Side-chain swaps in a nanobody against a PemK/MazF family toxin

The target is a type II toxin-antitoxin system PemK/MazF family toxin from a Gemmatimonadota bacterium.

Target sequence: MRQFDDDRGDPWVASVAEEDGGDYKGRFYLVLEGGGANRGHPAVALTDVRWNSLKTARRTLGTMSGVELRRRLRSALGRSRAP

Starting nanobody, numbered sequentially along the chain: DVQLVESGGGLVQAGGSLRVSCAASGRTSRIRTMGWFRQAPGKEREFVAAIRWSSGSTYYADSVKGRFTISRDSAKNTVYLQMNSLKPEDTAVYYCAAKNGRLVDNDSPGGAYIYWGQGTQVTVSS

The two are predicted to dock like this:
């Protein structure tokens, strides 16, 4: 798990999720959960950020910058508001 | 993606019963778990109950165990929450939620839901 702040300074937690349905490439994906003022916000599944193994997912998540995490959060929230 | 539509909320007297429903549509074949949450005025959203789709295994918050029953109709992609022995403290907006997977670390029945309904109001009068 990795904590970061959004553009407003509110906390989020980045975590790894695993899909059901067998052992296939890309079954691990990034999930963002809001904290603080965003505690009621639905989790944001970033299914375009995927990994082939848990080891790789944990290593990559541990090294992602807060800037990258904020950018991905912004993009995901923009899509949910754009329909 | 997945759309969740709740129904069945309303006003009920303390001690009474109410059943709420949540119909899932869209890409439902990947749903792992469906669940119910609730949020009372001025409080944080809290986990109520969940059902694992493939096995039918159920999970309940301590505050509702023995009074509420979650169930599913897999042919209709619908989950139900039967609420018995209702108390004024059960007054809340009840949200249906779903998730396709589990967190690999610290997973819980109440964690990491990614699809949410708009909620249905349940009001229990004394």
């Amino acid at each position: 798990m990795r904590q970061f702040d959004d553009d407003r300074g509110d906390p989020w937690v980045a975590s790894v999720a695993e899909e059901d349905g067998g052992d296939y490439k890309g079954r691990f994906y990034l999930v963002l959960e809001g904290g603080g003022a965003n505690r009621g916000h639905p989790a944001v599944a970033l299914t375009d950020v995927r990994w082939n193994s848990l080891k790789t997912a944990r290593r990559t998540l541990g090294t992602m910058s807060g800037v990258e995490l904020r950018r991905r959060l912004r993009s995901a929230l923009g899509r949910s508001r754009a329909p | 993606d997945v759309q969740l539509v709740e129904s069945g909320g309303g006003l009920v007297q303390a001690g009474g019963s109410l059943r709420v429903s949540c119909a899932a549509s869209g890409r439902t074949s990947r749903i792992r778990t469906m669940g119910w949450f609730r949020q009372a005025p001025g409080k944080e959203r809290e986990f109520v109950a969940a059902i694992r789709w493939s096995s039918g295994s159920t999970y309940y918050a301590d505050s509702v165990k023995g009074r509420f029953t979650i169930s599913r109709d897999s042919a209709k992609n619908t989950v139900y929450l039967q609420m018995n022995s209702l108390k004024p403290e059960d007054t809340a907006v009840y949200y249906c939620a779903a998730k396709n997977g589990r967190l690999v670390d610290n997973d819980s029945p109440g964690g990491a839901y990614i699809y949410w309904g708009q909620g249905t109001q349940v009001t229990v009068s004394s």

Every structure and binding outcome here is computed rather than measured.

The binder's Leu103, in CDR3, rests against Val31 on a target strand. Is predicted binding better after L103Y, or not? It is far worse, and the starting design remains the parent. No reliable complex emerges, but a plausible reading is that tyrosine's rigid ring fits poorly where leucine sits.

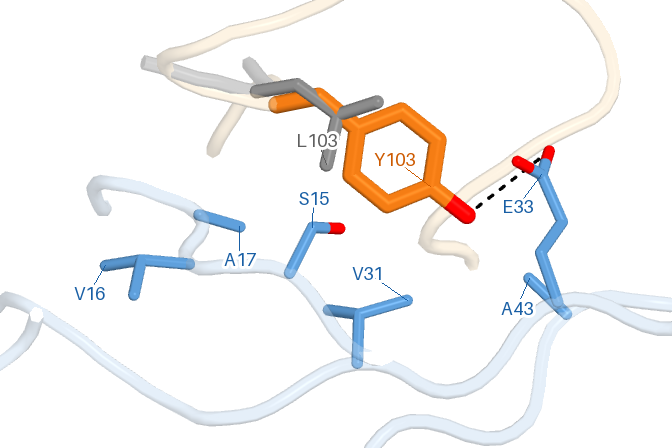
L103Y near target Ser15, Ala17, Val31 and Glu33, with the old side chain gray, the new one orange and target residues blue. Only one of the repeated predictions is pictured each time, with dashes for its possible hydrogen bonds; the description keeps to bonds found in a majority of the models.

Tyr113, also in CDR3, only grazes the target's Ala43. Is Y113D harmful or helpful? Very harmful, the prediction says. The binder's placement becomes uncertain, which so faint a contact does not explain; perhaps the ring supports the binder's own loop.

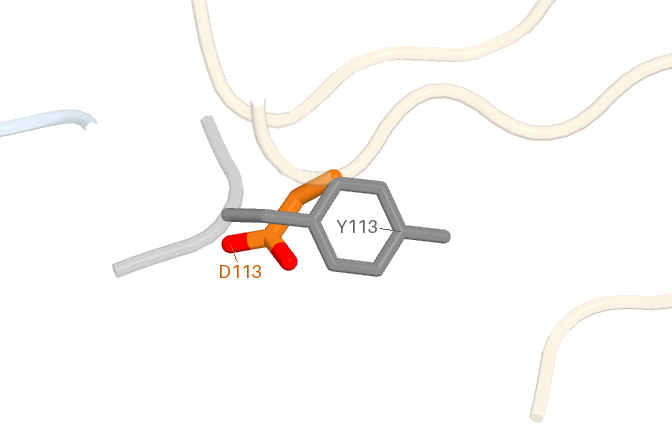
Y113D, with no target residue close enough to draw.

In CDR3, Val104 pairs its backbone with target Val16 and nestles among Val16, Ala17, Glu18, Phe28 and Leu54, while Ala112 brushes target Glu33 and Ala43. Any binding benefit from V104F/A112Y? None; it is a large predicted liability, with no dependable pose. Phenylalanine may overfill valine's niche, though either swap could be responsible.

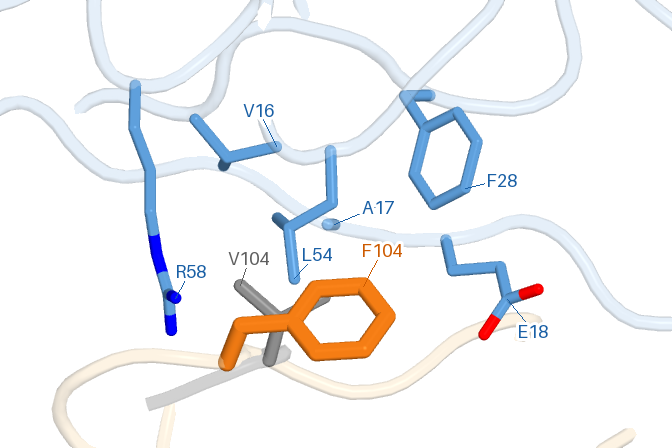
V104F among target Val16, Ala17, Glu18, Phe28, Leu54 and Arg58.

Asn106 of CDR3 just reaches the target's Met1, and Ala112 has its light contacts with target Glu33 and Ala43. Should N106T/A112P be considered a gain-of-binding variant? No, predicted binding falls sharply, and the binder cannot be placed reliably. Proline may distort the loop, but this step does not separate the swaps.

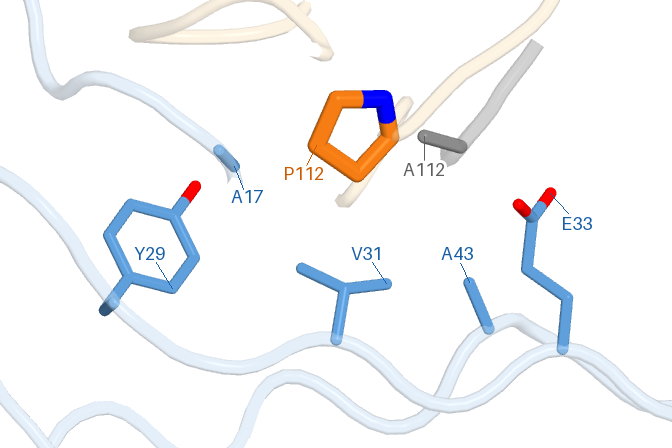
A112P near target Val31, Glu33 and Ala43.

Return to the binder's Leu103, lying against target Val31. Is it true that L103R would leave binding unaffected? No, binding is predicted to drop. Arginine leans on target Glu33 and forms a salt bridge with it, but the Val31 contact goes, as does the packing of binder Val104 against target Ala17. The charge pair apparently cannot repay the lost nonpolar contact.

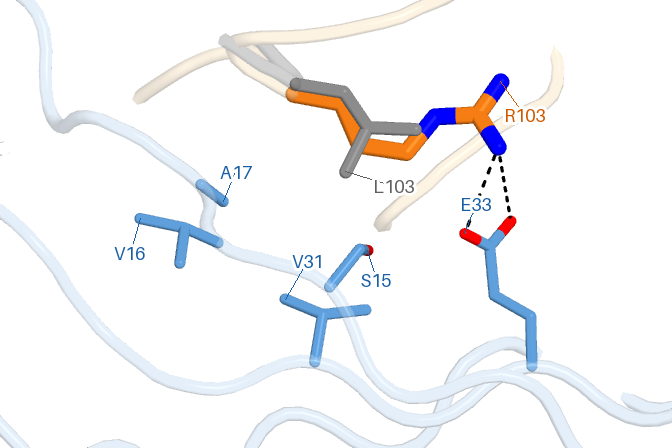
L103R beside target Ala17, Val31 and Glu33.

With that same leucine on target Val31 in the parent, is modelled binding better after L103F, or not? It is much worse, and no convincing pose is found. Phenylalanine lacks tyrosine's hydroxyl yet also fares badly, which suggests that the ring itself is the difficulty.

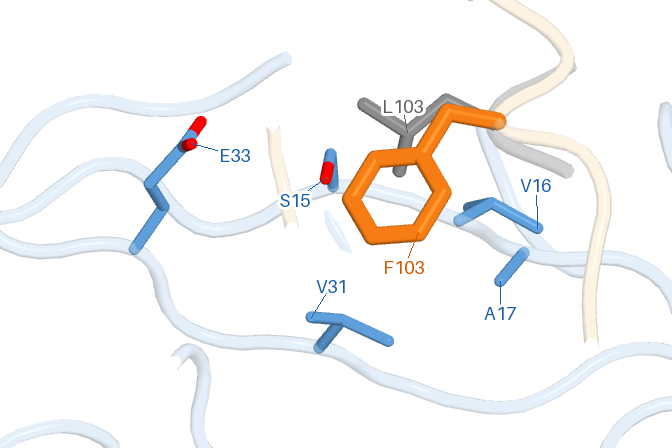
L103F beside target Ser15, Ala17 and Val31.

Arg102 of CDR3 holds target Glu18 by a backbone hydrogen bond and a salt bridge, and Ile114, later in the loop, lies on target Ala45. Is R102M/I114P harmful or helpful? Severely harmful in the model, leaving no trustworthy complex. Methionine cannot make the salt bridge and proline restricts the backbone, so either could contribute.

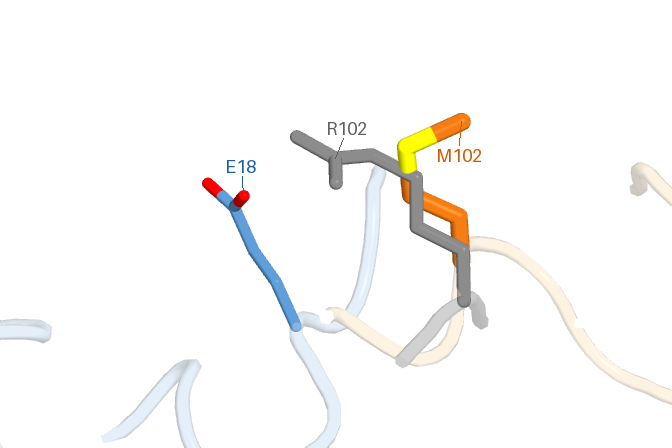
R102M next to target Glu18.

Gly111 in CDR3 has no lasting contact with the target, and nearby Tyr113 skims target Ala43. Any binding benefit from G111A/Y113R? None; the predicted cost is large and the pose uncertain. The contacts offer no explanation, though this step again removes the ring at 113.

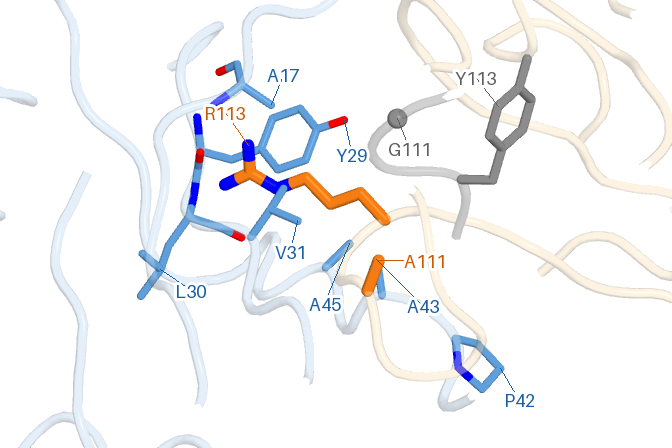
G111A/Y113R laid onto the parent's pose, near target Tyr29, Val31, Pro42 and Ala43.

Now take the binder's Leu103, on target Val31, together with Tyr113, at the fringe of target Ala43. Does L103F/Y113F count as a gain-of-binding variant? No, it loses heavily in the prediction and has no settled pose. L103F does that alone, so we learn little about Y113F.

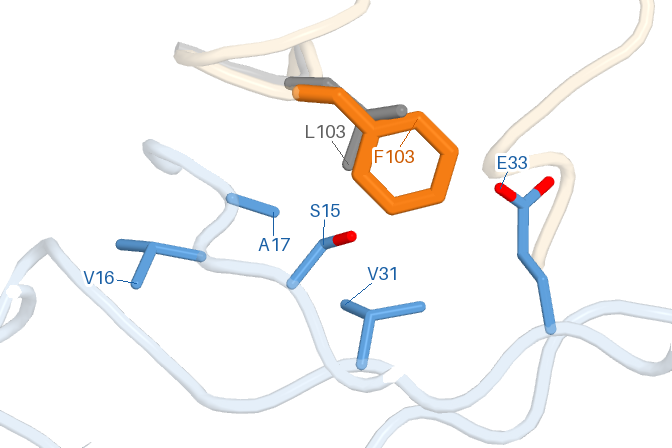
L103F near target Val16, Val31 and Glu33.

The binder's Asn106 has only its faint contact with target Met1, and Gly111 has no steady partner. Would N106G/G111F leave binding unaffected? No, computed binding drops. Phe111 settles against target Glu33, while Gly106 holds on to nothing. Moving a glycine may alter the loop's preferred shape, but neither swap is tested alone.

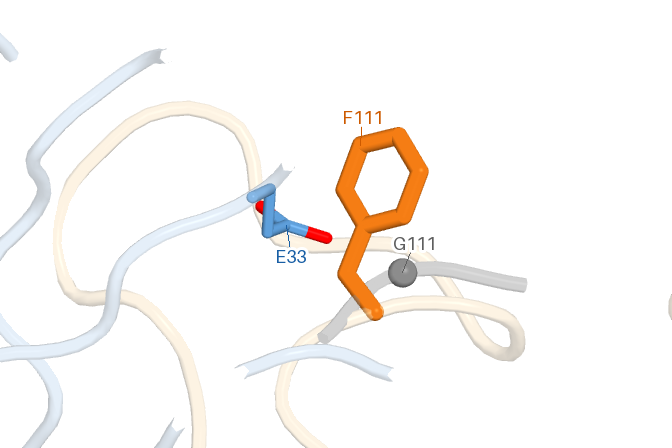
G111F next to target Glu33.

In CDR1, Arg32 lies against Asp20 of a target loop and forms a salt bridge with it; Ser57 in CDR2 makes no regular contact. Is predicted binding better after R32Y/S57T, or not? Better, yes, by a wide margin, and this becomes the parent. Tyr32 still rests on Asp20, without the salt bridge, and Thr57 finds no stable partner. These contacts do not explain the gain, and neither swap can claim it alone.

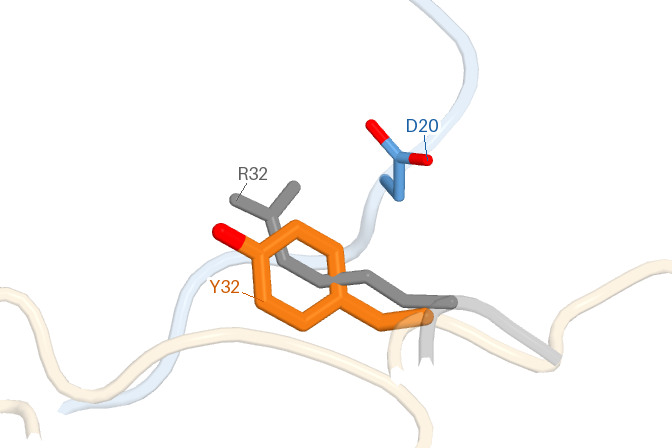
R32Y next to target Asp20.

Asp105 in CDR3 forms a salt bridge with Arg58 on a target helix. Is D105N harmful or helpful? Harmful, going by the prediction. Asparagine still hydrogen-bonds to Arg58 and is nearly the same size, so the missing negative charge is the likely cause.

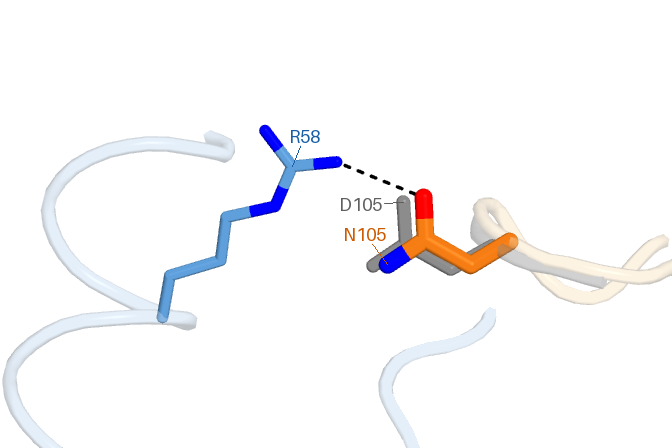
D105N next to target Arg58.

In the current parent, the binder's Ala112 sits against target Glu33 and hydrogen-bonds to it through the backbone. Any binding benefit from A112D? None; it is a major predicted liability. Aspartate scarcely meets target Glu33 and Ala43, probably because the two acids repel. A new hydrogen bond from binder Arg30 to target Tyr24 does not compensate.

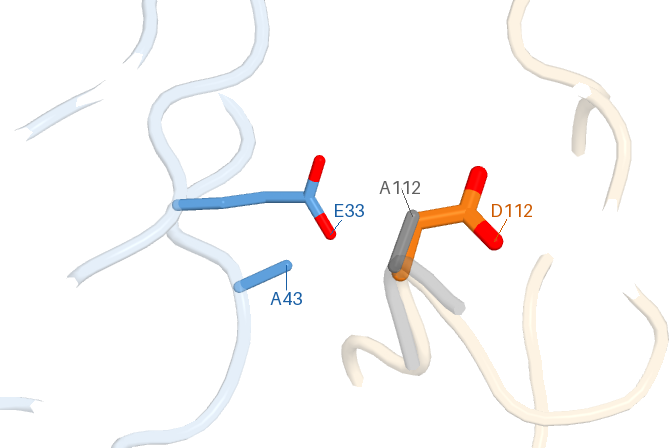
A112D near target Glu33 and Ala43.

The binder's Ile114 rests on target Ala45. Should I114V be considered a gain-of-binding variant? Yes, it gains predicted binding and is carried forward. Valine touches both Ala43 and Ala45, so a shorter side chain may seat better on these small residues. Elsewhere, binder Arg30 gains a hydrogen bond to target Tyr24 and is no longer near the like-charged target Arg50, which may also help.

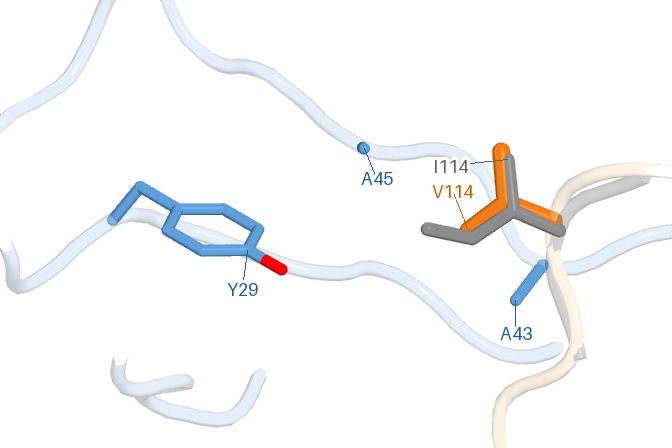
I114V near target Tyr29, Ala43 and Ala45.

Gly101 in CDR3 makes only glancing contact with target Glu18, Glu19, Asp20 and Tyr29. Is it true that G101F would leave binding unaffected? No, binding is expected to rise, and the swap joins the parent. The ring lies across target Ala17, Glu19, Tyr29 and Val31, apparently covering strand surface that glycine leaves bare.

Its surroundings adjust too. Binder Arg30 trades target Tyr24 for packing against Gly21 and a hydrogen bond to that residue's backbone, and binder Asn100 meets target Glu19. The binder's Tyr32 and Val114 let go of target Asp20 and Ala45, respectively.

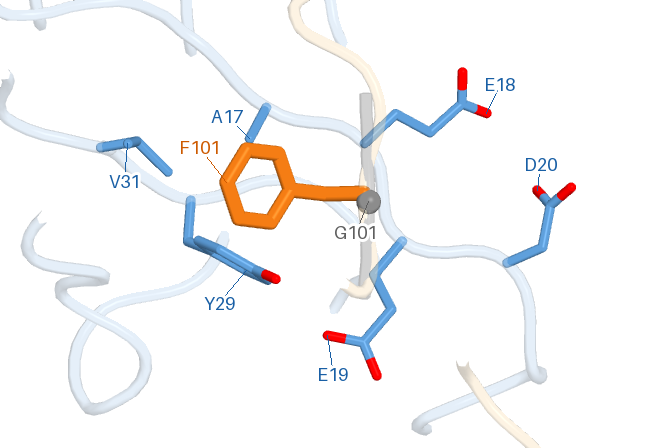
G101F among target Ala17, Glu19, Tyr29 and Val31.

With Asn100 of CDR3 now against target Glu19, is modelled binding better after N100Y, or not? Not better; it is about the same, and the parent stays. Tyrosine also lies on Glu19, and binder Arg27 gains a salt bridge to that glutamate. Why this brings no clear benefit is not evident from the contacts.

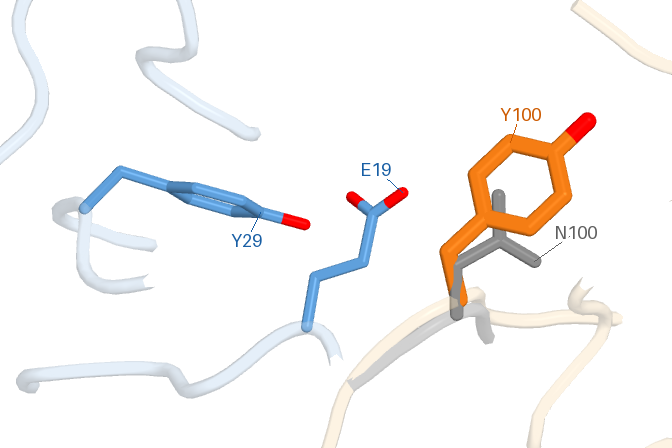
N100Y near target Glu19 and Tyr29.

The binder's Phe101 covers target Ala17, Glu19, Tyr29 and Val31, while its Val104 is backbone-bonded to target Val16 and tucked against Val16, Phe28 and Leu54. Is F101W/V104I harmful or helpful? Very harmful, as modelled. Trp101 exchanges Glu19 for target Ala45, and Ile104 keeps the backbone bond but loses Phe28. Binder Tyr32 and Asn100 gain contacts with target Asp20, but Asn100 leaves Glu19 and binder Arg30 leaves target Gly21. The extra bulk probably unsettles a close fit, though we cannot say which swap matters more.

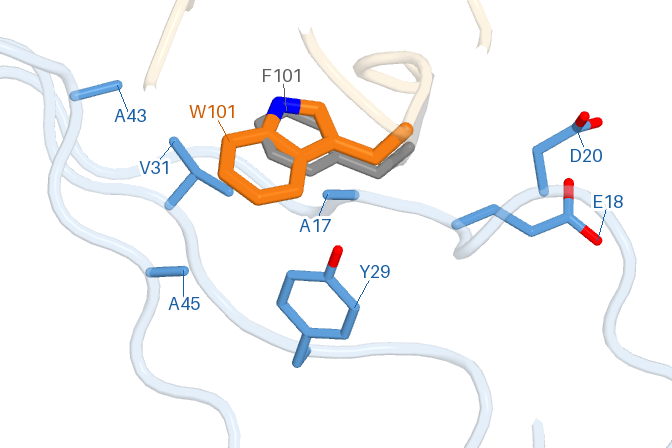
F101W among target Ala17, Tyr29, Val31 and Ala45.

The best design carries R32Y/S57T/G101F/I114V. Its modelled interface is confident, and it is predicted to bind far better than the starting nanobody.

Final sequence: DVQLVESGGGLVQAGGSLRVSCAASGRTSRIYTMGWFRQAPGKEREFVAAIRWSSGTTYYADSVKGRFTISRDSAKNTVYLQMNSLKPEDTAVYYCAAKNFRLVDNDSPGGAYVYWGQGTQVTVSS

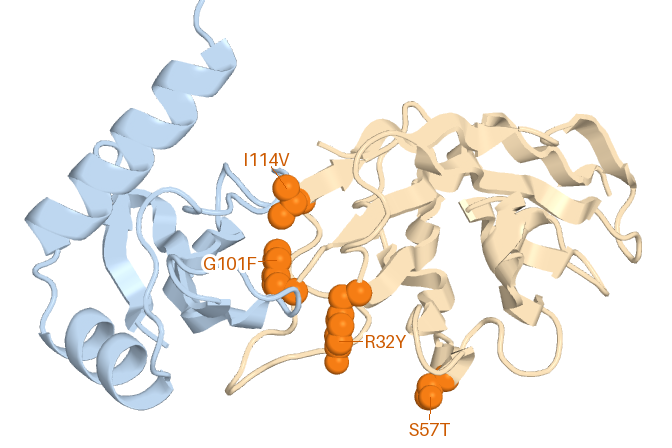
The final complex, with the target pale blue, the binder pale orange and the side chains changed from the start as orange spheres.

What, then, does this target want? The predictions favor a CDR3 whose backbone, at Arg102 and Val104, pairs with the target strand at Glu18 and Val16. Around that pairing they favor nonpolar side chains of well-matched size: phenylalanine at 101 over target Tyr29 and Val31, leucine at 103 on Val31, valine at 104 toward Phe28 and Leu54, and valine at 114 on Ala43. Opposite charges complete the interface, with binder Asp105 on target Arg58, the only such pair tested alone, and binder Arg102, Arg30 and Glu44 on target Glu18, Glu19 and Arg39. The binder's Tyr32 and Thr57 are favored as a pair.

The predictions argue against a ring or arginine at binder position 103, an acid at 112 beside target Glu33, removing the charge at 105, and trading Tyr113 for a charged residue. Larger side chains at 104 and prolines at 112 or 114 also look risky, although those swaps appear only in combination with others.